# Reading an antibody interface with AlpA

AlpA is a putative DNA-binding transcriptional regulator from Alteromonadales. Our binder, an antibody Fv, meets it at a site made of helical surface and neighbouring loops.

Target sequence: MNHTEHHIPAIQLATQDLQIIRKPQALKMLGISKSNFHIKINEGLLPAGINLGANSVGYFKHELTAVIIAMATSKTQEEIKNLVKGLLEQRHNLLG

Starting design: VH: QITLKESGPTLVKPTQTLTLTCTFSGFSLDNPLIGVSWIRQPPGKALEWLASIFDGNLIYYNPSLKSRLTVTKDTSKNQVVLTMTNMDPVDTATYYCARANIRSLDYWGQGTLVTVSS VL: DIQMTQSPSSLSTSVGDRVTITCRASQDIRNKLAWYQQKPGKAPKLLIYDASKLQSGVASRFSGSGSGTDFTFTISSLQPEDVATYFCQQTRSYPWTFGQGTKLEIK

This is the structural model for those sequences.
């Protein structure tokens, strides 16, 4: 039984350092198709976007970077889902 | 060619804040798989990883020290800055910055010895 | 946190001897292990990544093997310039952690 300890990244950002990118840049950064991107979000393998108003959706660049690193370091799908859950939870701390 | 160099004070009094700057060349932090790490080594002792910073200002901190550490970057200057608060004599160490890839710390600065003493 | 335990803590051997250093992880790290050489007064130098892959520019007498929790670093024929301390490091998960080091000397 493989019981891996999961550490949620400690993210410490000044508010002016937060970077939001739009879907085309996110797809380029991840190197995946639009359909695969949405599948992964629905499966909890990528963080859902944030509503910017007027049908606009953005993505936190640090969150996508964290998932790219996890994939590149051979994390399992369960580990990535836990990472994504932790990233979404950390958003509440950014809205101080 | 890839180089990194640490700069900052070599002597700090207890309770003061340490600020160290890593100036690097030969790579950028706009590749999500490339970062800069801070590592320290007390004299004669093991290496201890402190923090790593990646694209998008994603930062990982050593959880045992996270309340004392802040890492920032200035991509226009190719610099990463470590701030460590409330310094104590046990924090005396050589401080290194190094390039992180997904597999290792593949290039290191020469290190700077920081002594914490009255 | 994943703890890395090296053995031996020091050893003294002769030029030309085979040197073996081991590193054990407290949990499965697959092949995500690096080996570093540190000469006195200098920064560590990466020798091996992903347990067995030789960094560019590193002499072929250095090698690594293992997966899971048990890893071995070998110098096939010790040279005088190999006097150093050797460290393992896991890169499987944060916090990244190092072994305590193995000091290698020539008798």
């Amino acid at each position: 039984m493989n019981h891996t300890e999961h550490h949620i990244p400690a993210i410490q950002l000044a508010t002016q350092d937060l970077q939001i990118i739009r879907k085309p840049q996110a797809l380029k950064m991840l190197g995946i198709s639009k359909s695969n991107f949405h599948i992964k979000i629905n499966e909890g393998l990528l963080p859902a976007g944030i509503n910017l108003g007027a049908n606009s959706v953005g993505y936190f660049k640090h969150e996508l970077t964290a998932v790219i690193i996890a994939m590149a370091t051979s994390k399992t799908q369960e580990e990535i889902k836990n990472l994504v859950k932790g990233l979404l939870e950390q958003r509440h701390n950014l809205l101080g | 060619q890839i180089t990194l160099k640490e700069s900052g004070p070599t002597l700090v009094k207890p309770t003061q804040t340490l600020t160290l700057t890593c100036t690097f060349s030969g790579f950028s932090l706009d590749n999500p798989l490339i970062g800069v790490s801070w590592i320290r080594q007390p004299p004669g002792k093991a290496l201890e990883w402190l923090a790593s910073i990646f694209d998008g200002n994603l930062i990982y901190y050593n959880p045992s020290l996270k309340s004392r550490l802040t890492v920032t970057k200035d991509t226009s200057k190719n610099q990463v800055v470590l701030t460590m608060t409330n310094m104590d004599p046990v924090d005396t160490a050589t401080y290194y910055c190094a390039r992180a890839n997904i597999r290792s710390l593949d290039y290191w600065g020469q290190g700077t010895l920081v002594t914490v003493s009255s | 946190d994943i703890q890395m335990t090296q053995s031996p803590s020091s050893l003294s051997t002769s030029v030309g001897d085979r040197v073996t250093i081991t590193c054990r992880a407290s949990q499965d790290i697959r092949n995500k292990l690096a080996w570093y050489q540190q000469k006195p007064g200098k920064a560590p130098k990466l020798l091996i990544y992903d347990a067995s892959k030789l960094q560019s520019g590193v002499a072929s007498r250095f090698s690594g093997s293992g997966s899971g929790t048990d890893f071995t670093f070998t110098i096939s024929s010790l040279q005088p310039e190999d006097v150093a301390t050797y460290f393992c490091q896991q890169t499987r998960s944060y916090p990244w952690t190092f072994g305590q080091g193995t000091k290698l000397e020539i008798k």

Every structure and every shift in binding here is computed, and none is measured. Numbering is sequential along each chain. Each mutant is built on the best design so far, the incumbent, and its changes are kept only if it wins.

## Heavy-chain phenylalanine 54 to tyrosine; light-chain tyrosine 94 to arginine

Problem: Heavy-chain Phe54 rests on target Ile69, while light-chain Tyr94 has no lasting contact. Is binding better after these changes, or not?

Solution: Not better; it is predicted to be about unchanged. Tyr54 keeps the Ile69 contact and Arg94 only grazes that residue, so the packing probably differs little.

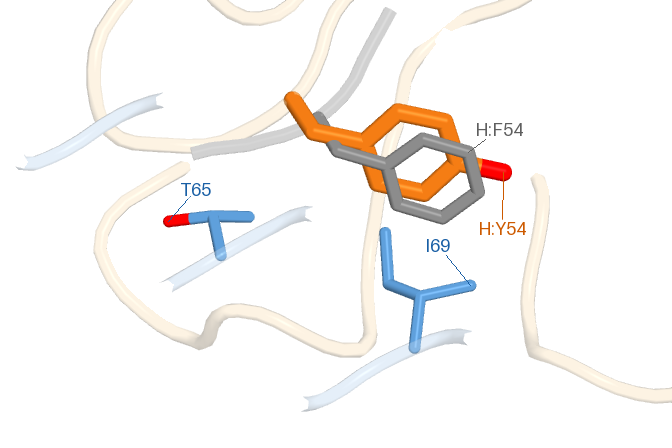
Heavy-chain phenylalanine 54 to tyrosine, with the old side chain gray, the new orange, and target Thr65 and Ile69 blue. The close-ups each come from a single predicted structure, whose polar contacts are dashed; the text goes by what most predictions agree on, which may be fewer bonds.

## Heavy-chain leucine 33 to lysine; light-chain tyrosine 94 to phenylalanine

Problem: Heavy-chain Leu33 lies against target Ile69 and Ala72; light-chain Tyr94 has no steady partner. Is this pair an upgrade?

Solution: Yes, a predicted upgrade, and our new incumbent. Lys33 meets target Ile68, Phe94 brushes Ile69, and heavy-chain Asn57 gains a hydrogen bond to target Asp17. Lysine's hydrocarbon stem may suit Ile68, but neither change can claim the credit alone.

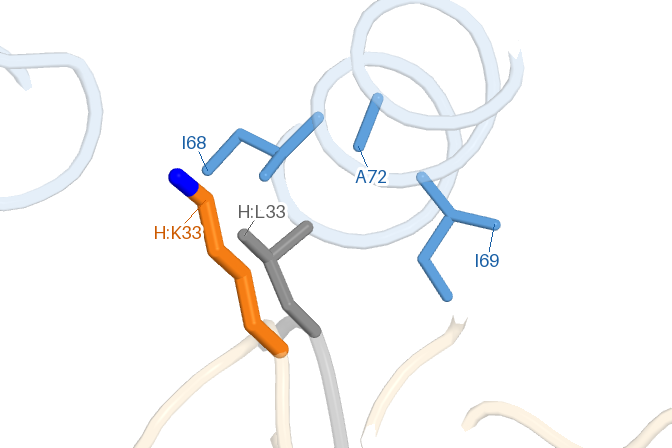
Heavy-chain leucine 33 to lysine, beside target Ile68, Ile69 and Ala72.

## Heavy-chain asparagine 57 to proline; light-chain arginine 92 to glutamate

Problem: Heavy-chain Asn57 hydrogen-bonds to target Asp17. Light-chain Arg92 hydrogen-bonds along target Thr73 to Lys75 and forms a salt bridge with Glu79. Is this mutant a poorer binder?

Solution: Yes, it is predicted to be far poorer. It cannot be placed reliably, so its contacts are unknown. Proline cannot donate hydrogen bonds, and glutamate may repel Glu79.

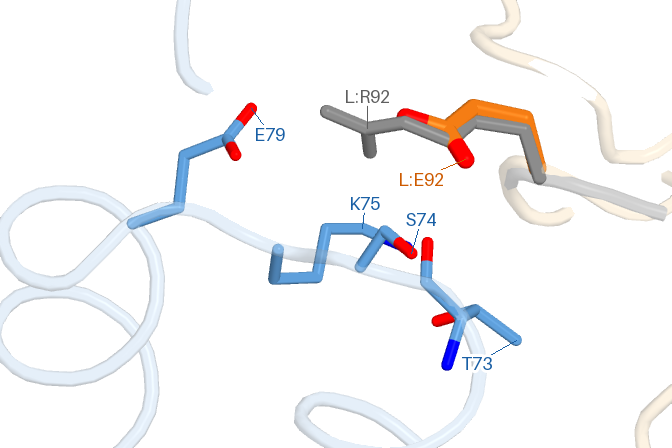
Light-chain arginine 92 to glutamate, overlaid on the earlier pose near target Lys75 and Glu79.

## Heavy-chain aspartate 55 to arginine, tyrosine 60 to histidine, isoleucine 102 to methionine

Problem: Asp55 forms a salt bridge with target Lys61, Tyr60 touches target Pro9 and Ile11, and Ile102 touches target Ile69 and Ala72. Would this mutant hold on more firmly?

Solution: No, far less firmly, the model predicts, and no trustworthy pose emerges. Arginine beside the positive Lys61 is a plausible culprit, though the other changes may contribute.

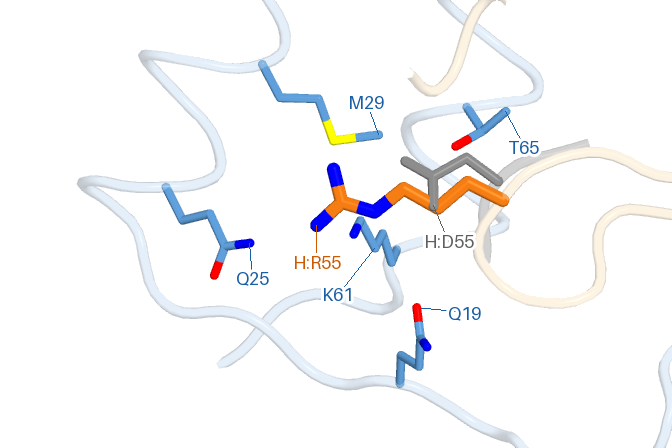
Heavy-chain aspartate 55 to arginine, overlaid on the earlier pose near target Lys61 and Thr65.

## Heavy-chain phenylalanine 54 to tyrosine; light-chain arginine 92 to tyrosine

Problem: Heavy-chain Phe54 touches target Ile69. Light-chain Arg92 pairs with target Glu79 but sits near the positive Lys75. Which label fits: beneficial, detrimental or neutral?

Solution: Beneficial, by prediction, and both changes go forward. Tyr54 stays on Ile69. Tyr92 lies against target Thr73 and Lys75 and hydrogen-bonds to Glu79, while light-chain Ser93 gains a bond to Lys75. Relief of charge repulsion may help, but the two changes are not separated.

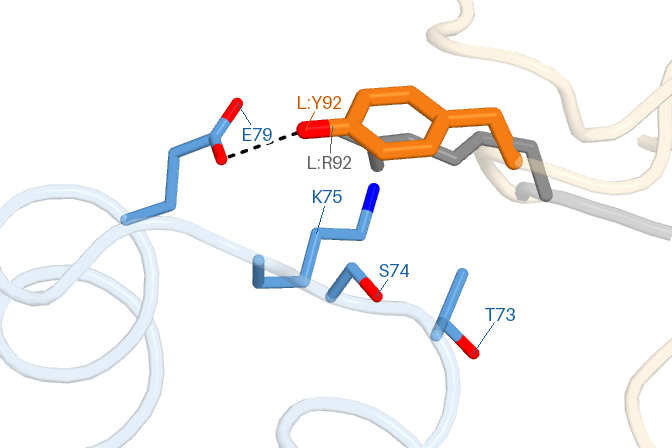
Light-chain arginine 92 to tyrosine, beside target Thr73, Lys75 and Glu79.

## Heavy-chain arginine 103 to leucine; light-chain tyrosine 92 to arginine, tryptophan 96 to serine

Problem: Light-chain Tyr92 engages target Thr73, Lys75 and Glu79; the other two residues make no steady contact. What is your verdict: a help, a hindrance or neither?

Solution: A predicted help, and this mutant becomes the incumbent. Arg92 recovers its salt bridge, Leu103 grazes target Ile69 and Thr73, and Ser96 has no steady partner. Light-chain Lys32 regains a hydrogen bond to the backbone of target Ala72. Leucine may suit the nonpolar surroundings of Ile69 better than arginine, but the gain belongs to the trio.

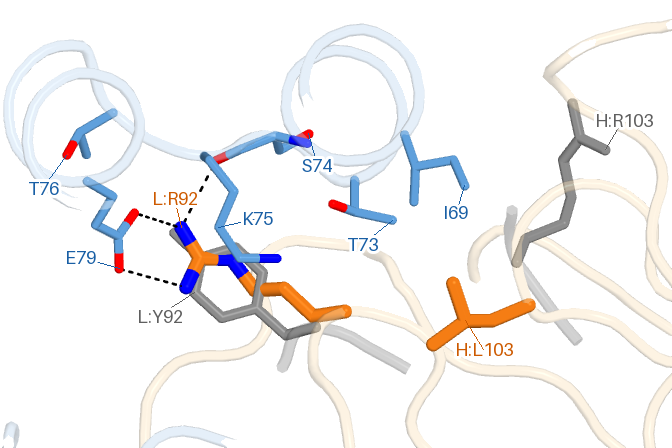
Light-chain tyrosine 92 to arginine and heavy-chain arginine 103 to leucine, with target Ile69, Thr73 and Glu79.

## Heavy-chain lysine 33 to phenylalanine, isoleucine 102 to phenylalanine

Problem: Lys33 touches target Ile68, and Ile102 touches target Ala72. Is binding better with two aromatic rings, or not?

Solution: It is not; predicted binding is far worse. Phe102 reaches target Ile69 and Ala72, but Phe33 finds no lasting contact and heavy-chain Pro32 leaves target Thr65. One or both rings may be too bulky to seat against this helix.

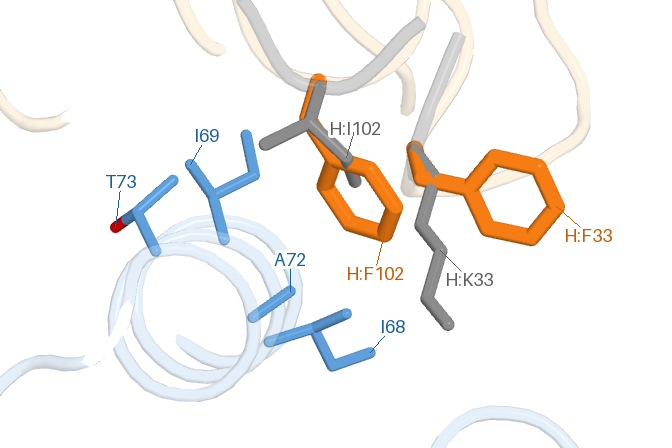
Heavy-chain lysine 33 and isoleucine 102 to phenylalanine, with target Ile68, Ile69 and Ala72.

## Heavy-chain tyrosine 54 to isoleucine, asparagine 57 to methionine

Problem: Tyr54 rests on target Ile69, and Asn57 hydrogen-bonds to the backbone of target Asp17. Is this an upgrade over the incumbent?

Solution: No, it is a large predicted downgrade. Ile54 keeps Ile69, while Met57 trades Asp17 for target Ala14, Lys61 and His62, and nearby contacts rearrange. A branched side chain may replace the flat ring poorly, though that change is not isolated.

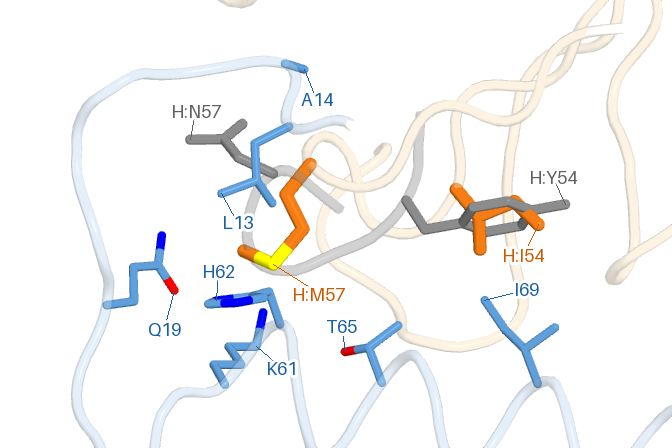
Heavy-chain tyrosine 54 to isoleucine and asparagine 57 to methionine, with target Ala14, His62 and Ile69.

## Heavy-chain aspartate 55 to alanine; light-chain lysine 32 to arginine

Problem: Heavy-chain Asp55 pairs with target Lys61 and bonds through its backbone to Thr65. Light-chain Lys32 contacts target Ala72 and Thr73. Is this mutant a poorer binder?

Solution: No, it is modelled as equivalent. Ala55 loses the salt bridge but keeps the backbone bond, and Arg32 adds a hydrogen bond to target Ser74. Perhaps the bridge is worth little, or the new bond compensates.

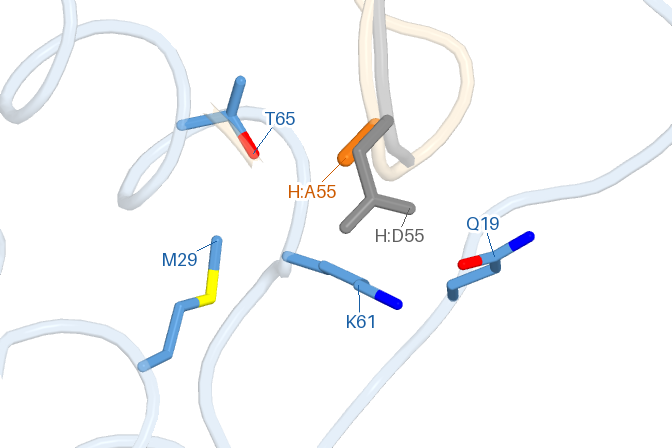
Heavy-chain aspartate 55 to alanine, beside target Lys61 and Thr65.

## Heavy-chain asparagine 57 to aspartate; light-chain proline 95 to leucine

Problem: Heavy-chain Asn57 bonds to the backbone of target Asp17; light-chain Pro95 has no steady contact. Would these changes give a firmer hold?

Solution: No, a weaker hold is expected. Asp57 loses the hydrogen bond and sets a negative charge beside Asp17, which probably repels it. Leu95 makes no lasting contact, though removing proline could alter its loop.

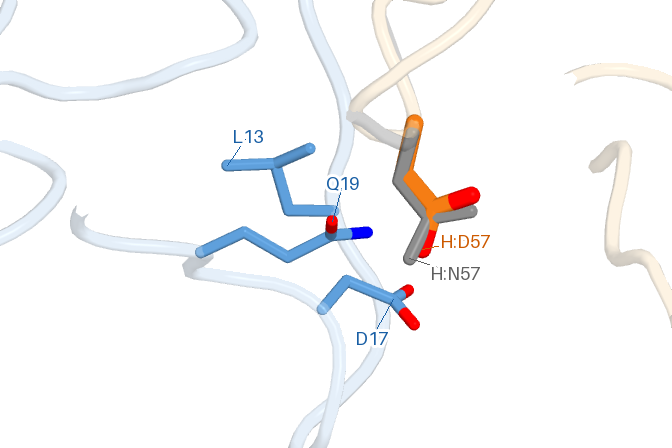
Heavy-chain asparagine 57 to aspartate, beside target Asp17.

## Heavy-chain aspartate 55 to glutamate, tyrosine 61 to asparagine

Problem: Asp55 engages target Lys61 and Thr65, and heavy-chain Tyr61 leans on target Gln12. Is this mutant beneficial, detrimental or neutral?

Solution: Neutral, by prediction. Glu55 preserves the aspartate's contacts, while Asn61 only skims target Ala10 and Gln12. That suggests the lost ring contributes little.

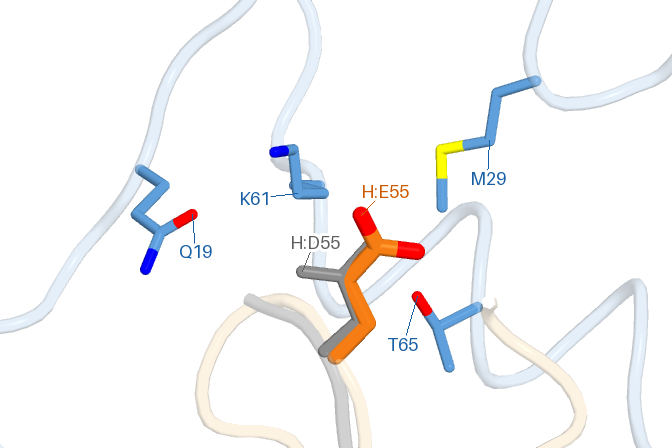
Heavy-chain aspartate 55 to glutamate, beside target Lys61 and Thr65.

## Heavy-chain isoleucine 102 to proline; light-chain arginine 92 to leucine

Problem: Heavy-chain Ile102 touches target Ala72, and light-chain Arg92 engages target Thr73 to Lys75 and Glu79. Are these changes a help, a hindrance or neither?

Solution: A predicted hindrance. Pro102 keeps Ala72, but Leu92 holds only Lys75. Light-chain Arg30 takes up Glu79, and light-chain Lys32 loses its bond to Ala72. Proline may distort its loop, or leucine may suit this polar patch poorly.

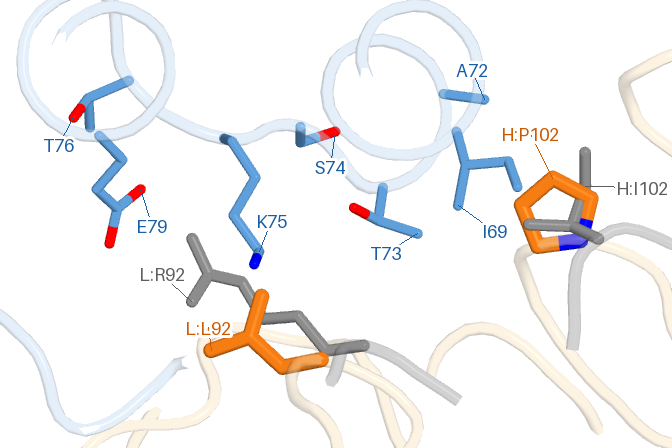
Heavy-chain isoleucine 102 to proline and light-chain arginine 92 to leucine, with target Ala72, Lys75 and Glu79.

## Heavy-chain aspartate 55 to alanine; light-chain arginine 92 to tyrosine

Problem: Heavy-chain Asp55 and light-chain Arg92 form salt bridges with target Lys61 and Glu79, respectively. Is binding better after these changes, or not?

Solution: Not better; computed binding is about the same. Ala55 keeps its backbone bond to target Thr65. Tyr92 lies against target Thr73 and Lys75 and hydrogen-bonds to Glu79, which now pairs with light-chain Arg30. These contacts may stand in for those of Arg92.

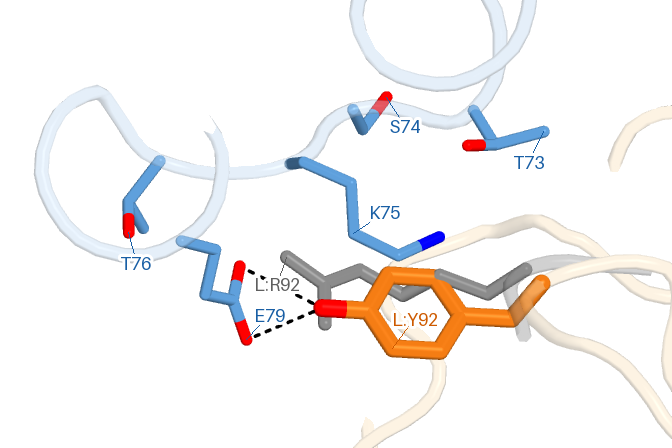
Light-chain arginine 92 to tyrosine, with target Thr73, Lys75 and Glu79.

## Heavy-chain aspartate 55 to serine, leucine 105 to phenylalanine; light-chain asparagine 31 to serine

Problem: Of these residues, only heavy-chain Asp55 steadily touches the target, at Lys61 and Thr65. Is this mutant an upgrade?

Solution: No, it is a predicted sideways move. Ser55 keeps just the backbone bond to Thr65, and the other two remain without partners. Again the salt bridge looks dispensable.

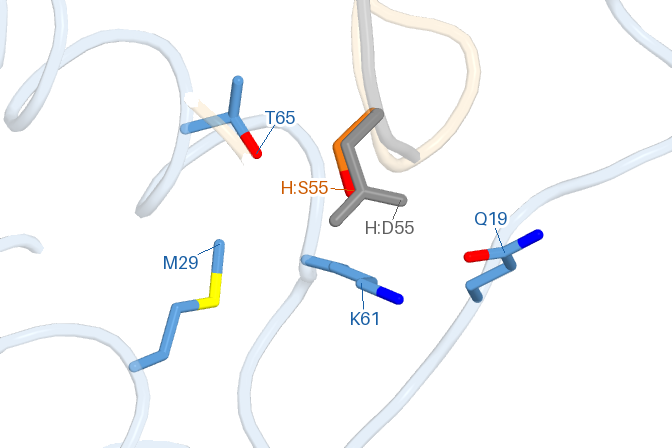
Heavy-chain aspartate 55 to serine, beside target Lys61 and Thr65.

## Heavy-chain asparagine 31 to threonine, aspartate 55 to serine, isoleucine 102 to valine

Problem: Asn31 has no steady contact, Asp55 meets target Lys61 and Thr65, and Ile102 meets target Ala72. Is this mutant a poorer binder?

Solution: No, it is predicted to be equivalent. Thr31 gains no partner, Ser55 retains Thr65 and Val102 retains Ala72, although heavy-chain Pro32 slips off Thr65. Valine, branched like isoleucine, probably does much the same job.

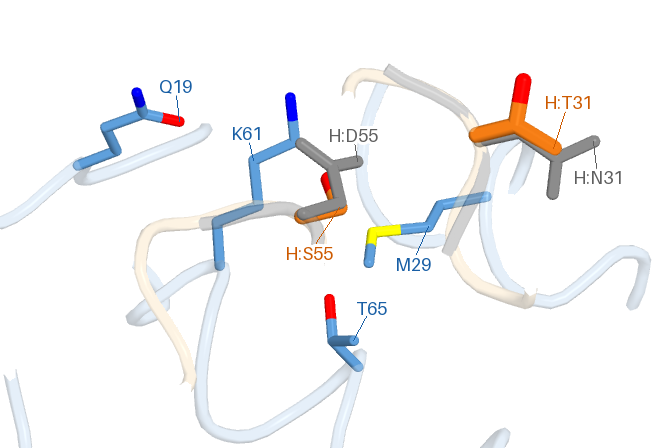
Heavy-chain aspartate 55 to serine and asparagine 31 to threonine, with target Met29, Lys61 and Thr65.

## Heavy-chain asparagine 57 to methionine; light-chain arginine 92 to asparagine

Problem: Heavy-chain Asn57 holds target Asp17, and light-chain Arg92 holds target Thr73 to Lys75 and Glu79. Would this mutant grip more firmly?

Solution: No, about as firmly as before, in the model. The pose shifts: Met57 lies against target Asp17, Leu18 and His62 and makes a backbone bond with Gln12, while Asn92 bonds only to target Ser74. The new seating may offset the lost contacts.

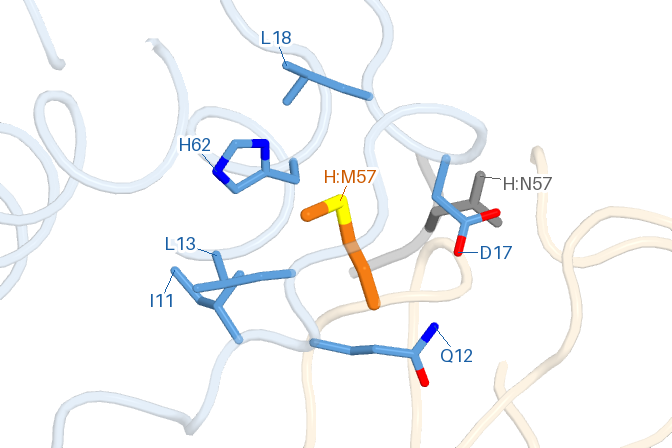
Heavy-chain asparagine 57 to methionine, among target Gln12, Asp17, Leu18 and His62.

## Heavy-chain glycine 56 to asparagine, tyrosine 60 to methionine; light-chain arginine 92 to threonine

Problem: Heavy-chain Gly56 skims target Asp17, Gln19, Lys61 and His62, and heavy-chain Tyr60 touches target Ile11. Light-chain Arg92 spans target Thr73 to Lys75 and Glu79. Beneficial, detrimental or neutral?

Solution: Strongly detrimental, by prediction. Asn56 presses on Lys61, Met60 touches target Pro9 and Ile11, and Thr92 bonds only to Lys75. Heavy-chain Asp55 loses its backbone bond to target Thr65. The loop may need glycine's small size and flexibility, though any of the three changes could contribute.

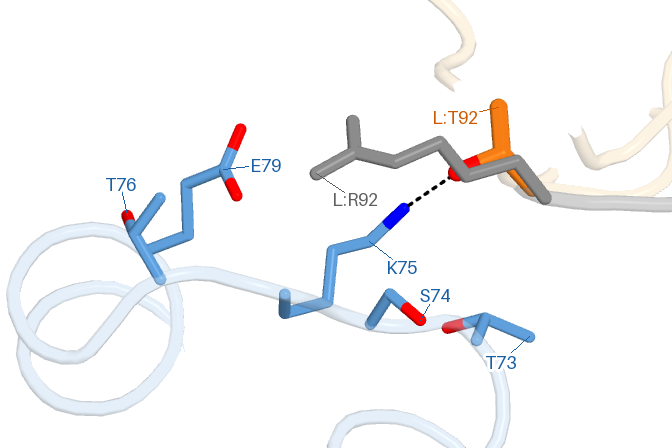
Light-chain arginine 92 to threonine, beside target Lys75 and Glu79.

## Heavy-chain aspartate 55 to alanine, tyrosine 60 to phenylalanine; light-chain arginine 92 to tyrosine

Problem: Heavy-chain Asp55 pairs with target Lys61, heavy-chain Tyr60 touches target Ile11, and light-chain Arg92 pairs with target Glu79. Would you call this a help, a hindrance or neither?

Solution: Neither, really, as modelled. Ala55 keeps its backbone bond, Phe60 stays on Ile11, and Tyr92 hydrogen-bonds to Glu79. Since Ala55 with Tyr92 is already neutral, the hydroxyl of Tyr60 appears unnecessary.

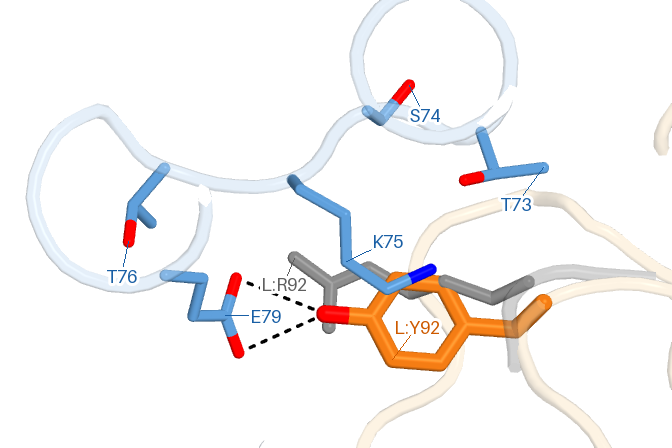
Light-chain arginine 92 to tyrosine, near target Thr73, Lys75 and Glu79.

## What AlpA asks of a binder

The best design overall carries heavy-chain Lys33, Tyr54 and Leu103 with light-chain Phe94 and Ser96. It is predicted to bind far better than the start, and its interface is modelled with confidence.

Final design: VH: QITLKESGPTLVKPTQTLTLTCTFSGFSLDNPKIGVSWIRQPPGKALEWLASIYDGNLIYYNPSLKSRLTVTKDTSKNQVVLTMTNMDPVDTATYYCARANILSLDYWGQGTLVTVSS VL: DIQMTQSPSSLSTSVGDRVTITCRASQDIRNKLAWYQQKPGKAPKLLIYDASKLQSGVASRFSGSGSGTDFTFTISSLQPEDVATYFCQQTRSFPSTFGQGTKLEIK

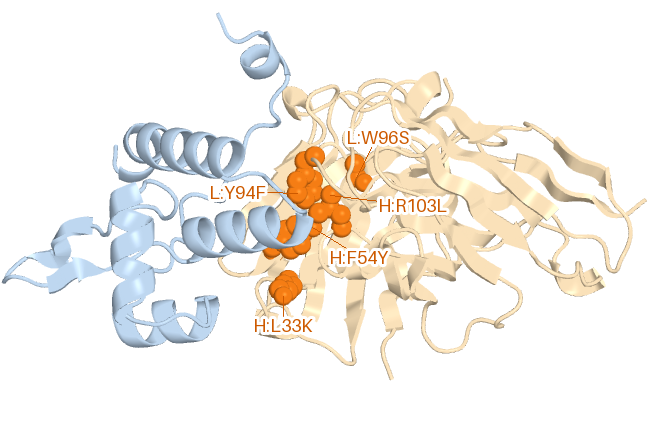
The final complex, with the target pale blue, the binder pale orange, and side chains that differ from the start as orange spheres.

Against target Ile68, Ile69 and Ala72, the predictions favor heavy-chain Pro32 and Lys33, an aromatic ring at 54, and isoleucine or valine at 102, with Leu103 nearby. Heavy-chain Leu58, never varied, spans target Ile11, His62, Thr65 and Ala66. Around it they favor Gly56, an uncharged residue such as asparagine at 57, and tyrosine or phenylalanine at 60. Heavy-chain position 55 accepts aspartate, glutamate, alanine or serine, so its backbone bond seems to matter more than its salt bridge.

At target Thr73 to Lys75 and Glu79, they favor arginine or tyrosine at light-chain 92, with asparagine tolerated in a shifted pose.

Because changes come in groups, the warnings are inferences. The predictions argue against arginine at heavy-chain 55, aspartate at heavy-chain 57 and glutamate at light-chain 92, each likely to face a like charge. They also disfavor mutants with proline at heavy-chain 57 or 102, leucine or threonine at light-chain 92, or phenylalanine at both heavy-chain 33 and 102.